Antibody Fv variants against a DUF806 family protein

The target was a DUF806 family protein: MIDVQEDLFDRLYFFAQDELGFDTYDSLPRDGTKYPFVEIAETDLVSADLKNAYSGAITQTINVWGDQDMRFLIGKMMNQLCVNRINSDHYTFNLKNIQKRILLDSSVPNTRLFHGILTLEFNYTKGRI

The starting Fv, numbered sequentially along each of its VH and VL chains, was: VH: QVQLVQSGAEVKKPGASVKVSCKASGYTFTDYFINWMRQAPGQGLEWMGWINVALGLTKYADKFQGRVTFTLDTSISTAYMELSRLRSDDTAVYYCARSLYANSPLDYWGQGTLVTVSS VL: DVVMTQSPLSLPVTLGQPASISCRSSQSLLQRYGITLLHWYLQKPGQSPQLLIYKVSNRASGVPDRFSGSGSGTDFTLKISRVEAEDVGVYYCMQNLDMISTFGQGTKLEIK

Co-folded model of the target and the binder:
């Protein structure tokens, strides 16, 4: 039985990369990586049904990074990542809540980056298996 | 009815640029990718890249990186492919085709646009 | 890039007889979750390519059931159970794993 956190992470990773065509990573990539790119970040279990191992609530944080010219582009990318329903063999995920933030990262002198932070909360239930 | 209608044939000299249009109808243009292919006379199909129409993000085949640009005018449901610094071996029929996602099949194709590059 | 190799490149077939076209990839086309990203197109003489088979074995809308696809991993086959005159053209396999698409060289099917 696949872990629900692993299943959600993997599904969103491949949705971003293989369907949307985004340059997608499971951790911050090395310096020199071209913008924009997507990082599938933390997966946090919010609640699990103690009597049904296949239902509960779960969140996924997704980071979208862009250079100084890309504020609106990364906003649009985050909107595309807001998938309403994910079906896997083990779970069905239904989108419940969306949090979006765009921050300006200017910690390096003369380098300005936009950091989109998308947090998706799903309810999950048993899938086919 | 889904259609992709391309601009007419072009004759160009080496070193020039060409811009081919692909007008979509019968579906929501921004829900799909547009892919570009070409086919030199008597040869097979070659993928040039795609554009994510909703976002304007592009992926180009390495062979064309630096010479090809995909653009959009979504107000008229039209995609464009521009190829610069043309050579005689760029003589080909150029096709657009749509896919739902980057990993989806190419389900509808344009009629093709012959670009002839002659010295 | 994934290299797609078709055989044969030329396929003369007697009308009403079966035909088989092979396509081999330089790496597995299996995407996670069991989906294999191999598609077939037919380009009839003087026409644009048209989708024939997608994801190995699924017939596109309007494609007759005499066409079938099979295979896994790196080896794939398109079969025509009984070749008809309208089946003449060039058949291409294509993969689109990892955001990049590549085509096989094409197989020209002709009646004779």
């Amino acid at each position: 039985m696949i872990d629900v956190q692993e299943d959600l992470f993997d599904r969103l990773y491949f949705f971003a990369q293989d369907e949307l065509g985004f340059d997608t990573y499971d951790s911050l990539p090395r310096d020199g990586t071209k913008y924009p790119f997507v990082e599938i970040a933390e997966t946090d279990l919010v609640s699990a049904d103690l009597k049904n191992a296949y239902s509960g609530a779960i969140t996924q944080t997704i980071n979208v990074w862009g250079d100084q010219d890309m504020r609106f582009l990364i906003g649009k990318m985050m909107n595309q990542l807001c998938v309403n329903r994910i079906n896997s063999d083990h779970y069905t995920f239904n989108l419940k809540n969306i949090q979006k933030r765009i921050l300006l990262d200017s910690s390096v002198p003369n380098t300005r980056l936009f950091h989109g932070i998308l947090t998706l909360e799903f309810n999950y239930t048993k899938g086919r298996i | 009815q889904v259609q992709l209608v391309q601009s007419g044939a072009e004759v160009k000299k080496p070193g020039a640029s060409v811009k081919v249009s692909c007008k979509a109808s019968g579906y929501t243009f921004t829900d799909y990718f547009i892919n570009w292919m070409r086919q030199a006379p008597g040869q097979g199909l070659e993928w040039m890249g795609w554009i994510n129409v909703a976002l304007g993000l592009t992926k180009y085949a390495d062979k064309f990186q630096g010479r090809v640009t995909f653009t959009l005018d979504t107000s008229i449901s039209t995609a464009y492919m521009e190829l610069s610094r043309l050579r005689s071996d760029d003589t080909a029929v150029y096709y657009c085709a749509r896919s739902l996602y980057a990993n989806s099949p190419l389900d509808y194709w344009g009629q093709g646009t012959l670009v002839t590059v002659s010295s | 890039d994934v290299v797609m190799t078709q055989s044969p490149l030329s396929l003369p077939v007697t009308l009403g007889q079966p035909a088989s076209i092979s396509c081999r990839s330089s790496q597995s086309l299996l995407q996670r979750y069991g989906i294999t990203l191999l598609h077939w197109y037919l380009q009839k003489p003087g026409q644009s390519p048209q989708l024939l088979i997608y994801k190995v074995s699924n017939r596109a809308s309007g494609v007759p059931d005499r066409f079938s696809g099979s295979g896994s991993g790196t080896d794939f086959t398109l079969k025509i159970s009984r070749v008809e005159a309208e089946d003449v053209g060039v058949y291409y396999c294509m993969q689109n794993l990892d955001m990049i698409s590549t085509f096989g060289q094409g197989t020209k099917l002709e009646i004779k």

All structures and binding effects described here were predicted by computation, and none was measured.

The first trial made VH Ala102→His in CDR-H3, where the alanine shared a backbone-to-backbone hydrogen bond with target Glu19. The prediction was that, if tested, this variant should come out far behind the starting design. The histidine could not be placed reliably, so no contacts explained the loss, although its ring may have been hard to fit so near the target backbone.

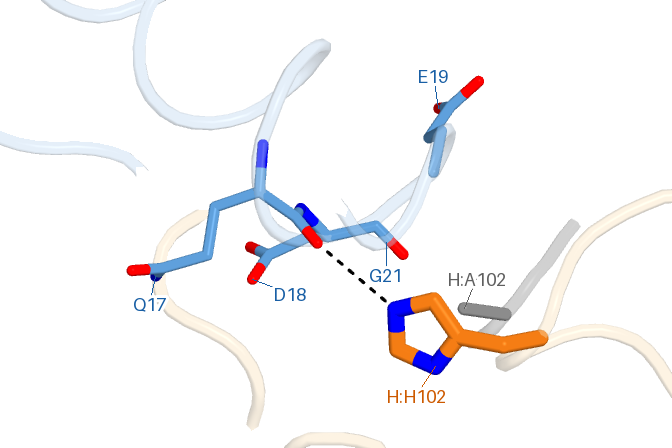
VH Ala102→His, with the old side chain in gray, the new one in orange, and target Gln17, Asp18, Glu19 and Gly21 in blue. Only one of the repeated predictions is pictured each time, with dashes for its possible hydrogen bonds; the text follows the consensus of the predictions, so the two can differ.

The second trial, VH Tyr101→His, changed the neighboring residue, which rested against target Glu19. In the model, it appeared to have little effect on binding, and the starting design was retained. Histidine also lay against Glu19, suggesting that a smaller ring could do the same job.

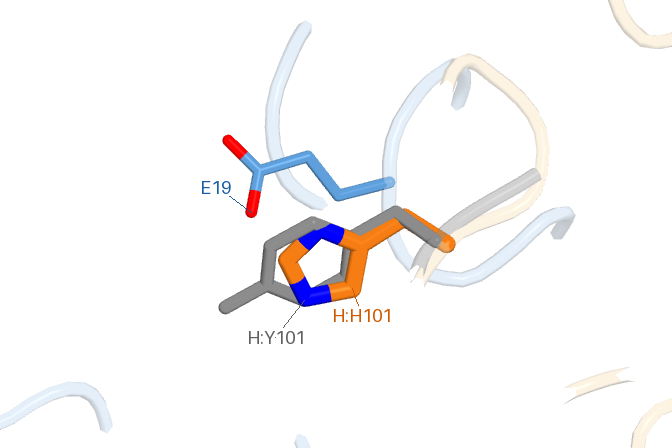
VH Tyr101→His beside target Glu19.

VL Met99→Gln replaced a CDR-L3 methionine that touched Gly21 in a target loop. The sequence containing it was predicted to bind more tightly and became the best design so far. Glutamine kept the Gly21 contact and added hydrogen bonds to the backbone of target Gln17 and Phe22. Its amide probably satisfied polar groups that methionine, despite a similar reach, could not.

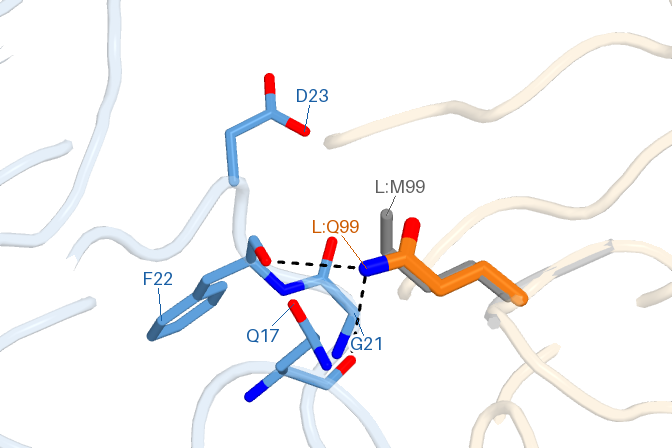
VL Met99→Gln with target Gln17, Gly21, Phe22 and Asp23.

On that background, VL Tyr33→Phe removed the hydroxyl from a CDR-L1 ring lying against Arg11 and Phe14 on a target helix. With this swap the Fv ended up a stronger predicted binder, and the mutation was carried forward alongside VL Gln99. Phenylalanine touched both residues and also target Asp10. The site seemed to need only the ring, which may have settled more easily without a hydroxyl to desolvate.

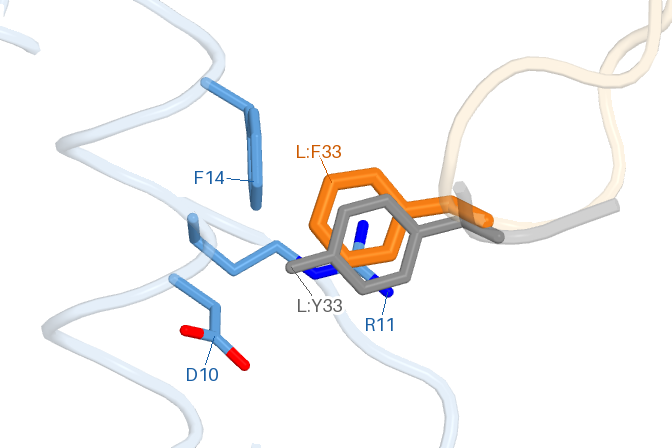
VL Tyr33→Phe with target Asp10, Arg11 and Phe14.

VL Gln99→Tyr exchanged the glutamine that contacted target Gly21 and bonded to the backbone of Gln17 and Phe22. The mutation compromised predicted affinity relative to the best design so far. Tyrosine leaned on target Gln17 and Gly21 and hydrogen-bonded to Asp23, but both backbone bonds disappeared, and VL Gln31 lost its hydrogen bond and packing with target Asp18. The new contacts apparently did not repay those losses.

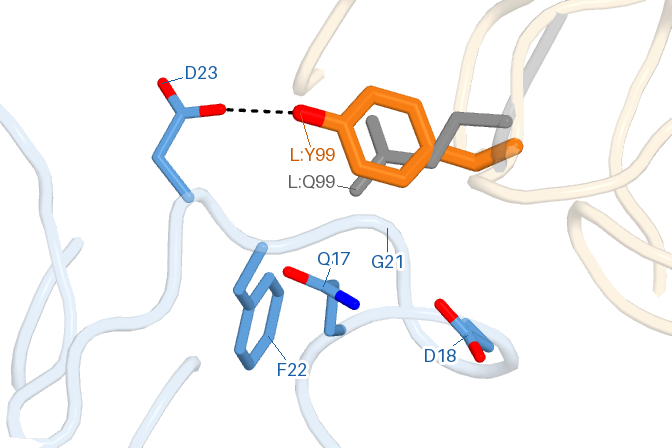
VL Gln99→Tyr with target Gln17, Asp18, Gly21, Phe22 and Asp23.

In CDR-H2, VH Trp50→Gln replaced a tryptophan that covered target Gly21. If tested, this variant was expected to fall behind the best design so far. Glutamine made no lasting contact with the target, and VL Gln31 no longer packed against target Asp18. Glycine leaves its backbone exposed, and a broad, flat indole probably suited that surface better than a flexible polar chain.

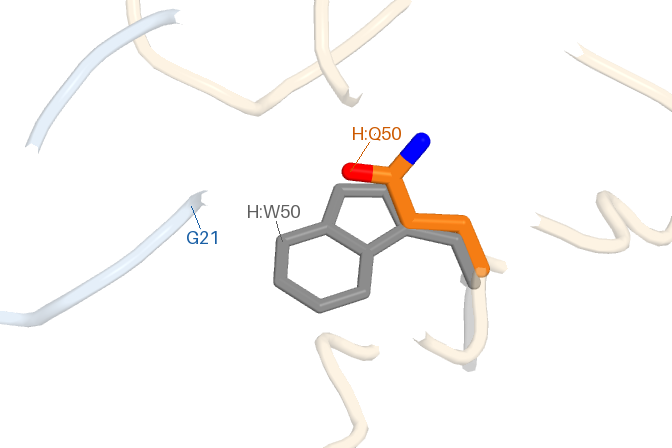
VH Trp50→Gln near target Gly21.

VL Gln99→Gly removed the side chain that reached target Gln17, Gly21 and Phe22. This appeared to impair modelled binding. Glycine only grazed target Asp18, the two backbone hydrogen bonds were gone, and VL Gln31 lost its hold on Asp18. Taken with methionine and tyrosine, the result suggested that glutamine's advantage lay in its well-placed amide.

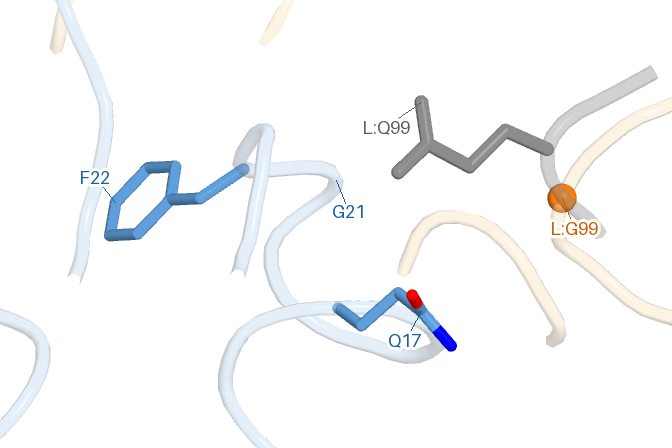
VL Gln99→Gly with target Gln17, Gly21 and Phe22.

VH Ala102→Arg put a long, charged side chain at the position whose backbone bonded to target Glu19. The sequence containing it was computed to bind more loosely than the best design so far. Arginine kept that bond, added one to the backbone of target Asp18 and touched Gly21, while VL Asp98 no longer sat near the like charge of Asp18. These seemingly favorable changes did not explain the result. Since histidine had also fared poorly, bulk may have carried a cost here.

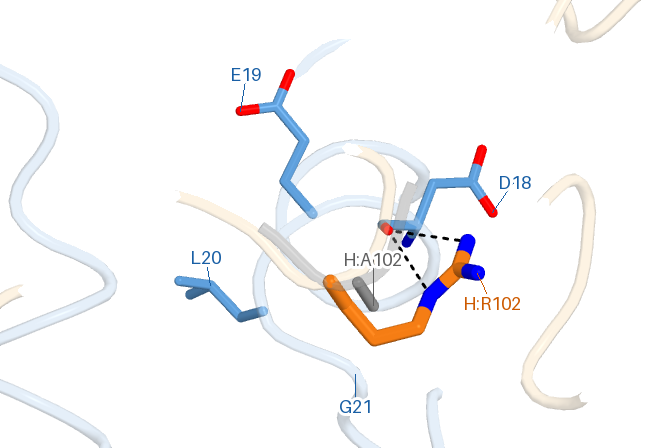
VH Ala102→Arg with target Asp18, Glu19, Leu20 and Gly21.

VH Leu57→Trp enlarged a CDR-H2 residue that nestled against target Phe22 and Pro36. With tryptophan swapped in, the Fv ended up a weaker binder in the prediction. The indole kept Pro36 and hydrogen-bonded to the backbone of target Gly21, but gave up Phe22. Elsewhere, VH Asn52 gained a hydrogen bond to target Gln80, and VL Gln31 lost both interactions with Asp18. Leucine probably fitted this hydrophobic patch with less disturbance to the wider interface.

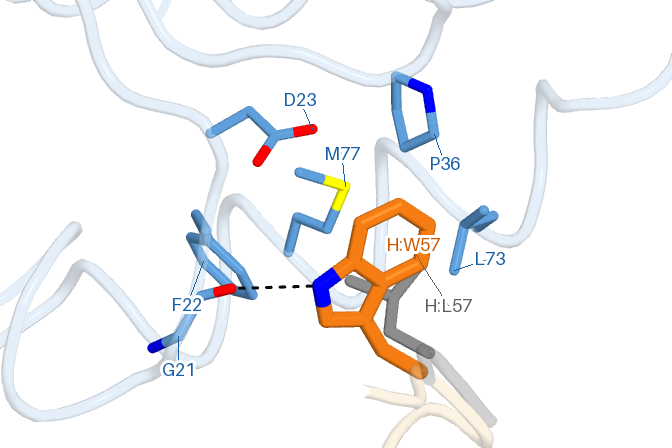
VH Leu57→Trp among target Gly21, Phe22, Asp23, Pro36, Leu73 and Met77.

Nearby, VH Ala54→Trp replaced an alanine that only brushed the helical target residues Lys76 and Gln80. The mutation lowered computed affinity. Tryptophan packed against both and formed a hydrogen bond to Lys76 through its own backbone. The contacts gave no reason for the decline, though accommodating the large ring may have strained the loop.

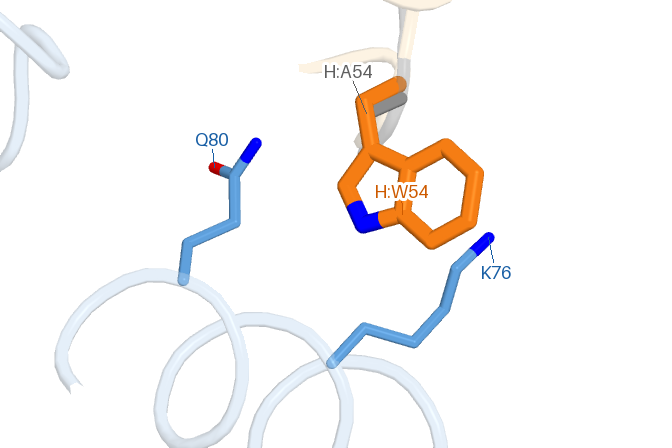
VH Ala54→Trp with target Lys76 and Gln80.

VH Tyr101→Phe took the hydroxyl off the ring resting on target Glu19. If tested, it was expected to come out about level with the best design so far, so tyrosine stayed. Phenylalanine preserved the contact, which implied, as histidine had, that the hydroxyl contributed little.

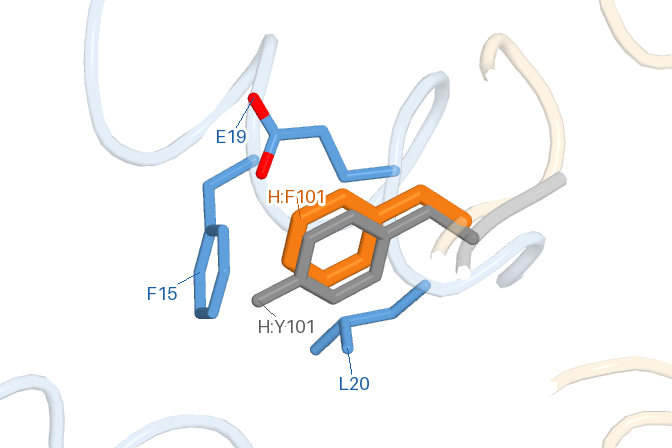
VH Tyr101→Phe with target Phe15, Glu19 and Leu20.

VH Tyr101→Asn replaced the same ring on target Glu19 with a short amide. The change appeared to weaken predicted binding. Asparagine still touched Glu19, and VH Ala102 gained a backbone-to-backbone bond with target Asp18, but VH Asn103 stopped packing against Glu19, as did VL Gln31 against Asp18. Because tyrosine, histidine and phenylalanine had performed alike, an aromatic ring probably helped to seat the surrounding contacts.

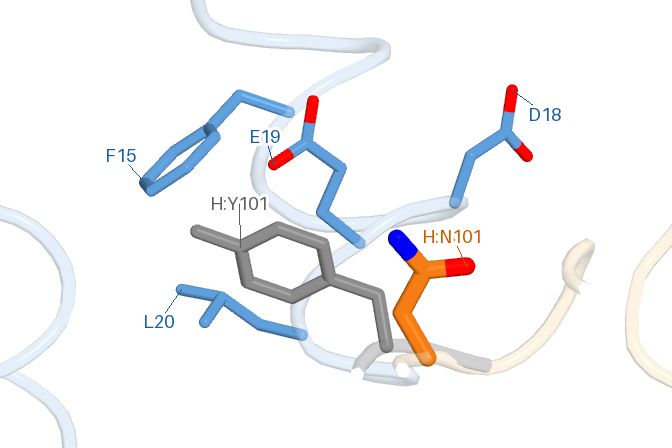
VH Tyr101→Asn with target Phe15, Asp18, Glu19 and Leu20.

VH Trp50→Thr substituted a small, branched residue for the indole over target Gly21. The sequence containing it bound more loosely in the model. Like glutamine, threonine found no stable contact with the target. No other contact was lost this time, which pointed to the tryptophan's own packing as the missing contribution.

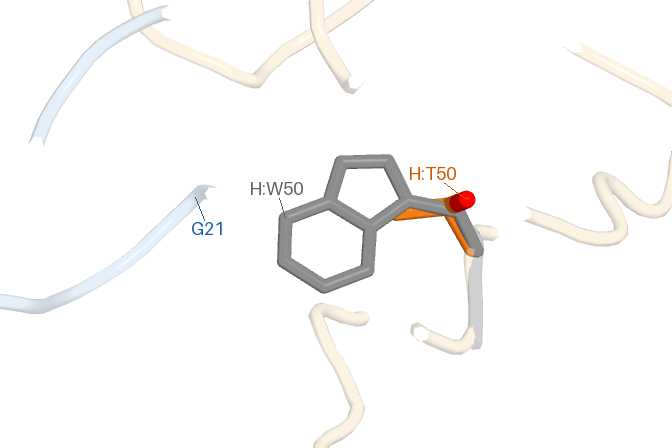
VH Trp50→Thr near target Gly21.

VH Asn103→Ser shortened a CDR-H3 side chain that lay against target Asp18 and Glu19. Swapping in serine left a weaker predicted binder than the best design so far. Serine stayed against Asp18 and made two hydrogen bonds to its backbone, but lost Glu19, while VL Gln31 lost its bond and packing with Asp18. The local gains seemingly came at the expense of a more useful arrangement involving both chains.

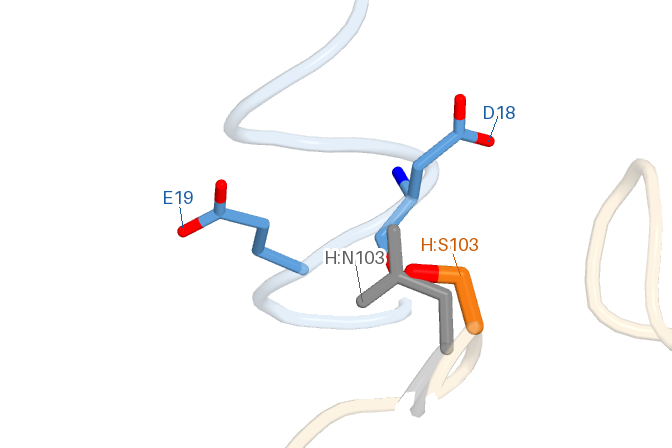
VH Asn103→Ser with target Asp18 and Glu19.

The best design overall carried VL Tyr33→Phe/Met99→Gln. It was predicted to bind far better than the starting design, and its interface was modelled with confidence.

Its sequence was: VH: QVQLVQSGAEVKKPGASVKVSCKASGYTFTDYFINWMRQAPGQGLEWMGWINVALGLTKYADKFQGRVTFTLDTSISTAYMELSRLRSDDTAVYYCARSLYANSPLDYWGQGTLVTVSS VL: DVVMTQSPLSLPVTLGQPASISCRSSQSLLQRFGITLLHWYLQKPGQSPQLLIYKVSNRASGVPDRFSGSGSGTDFTLKISRVEAEDVGVYYCMQNLDQISTFGQGTKLEIK

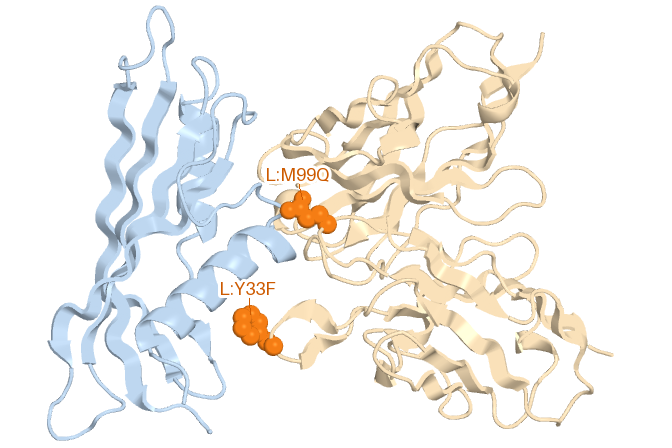
The final complex, with the target in pale blue, the Fv in pale orange, and the side chains of VL Phe33 and Gln99 as orange spheres.

The predictions favored a binder that gripped the target from Gln17 to Phe22, where a helix gave way to a loop. That meant glutamine at VL 99 to hydrogen-bond with the target backbone, tryptophan at VH 50 to cover Gly21, and an aromatic ring at VH 101 against Glu19. Beside these, they favored a small alanine at VH 102 and asparagine at VH 103. On the flanks, nonpolar side chains were preferred: phenylalanine at VL 33 against target Asp10, Arg11 and Phe14, and leucine at VH 57 against target Phe22 and Pro36. VH Phe33 and Asn52 also engaged target Leu20, and VH Leu55 touched target Phe22, Lys76, Met77 and Gln80, but these positions were never varied.

The predictions argued against bulky replacements at VH 54, 57 and 102, and against giving up the rings at VH 50 and 101 or the amide at VL 99. Several weaker variants also loosened VL Gln31 from target Asp18, so that contact seemed worth preserving, although no trial isolated it. Extra hydrogen bonds were not enough by themselves, and both predicted gains came from mutations that kept about the same side-chain size while adjusting polarity.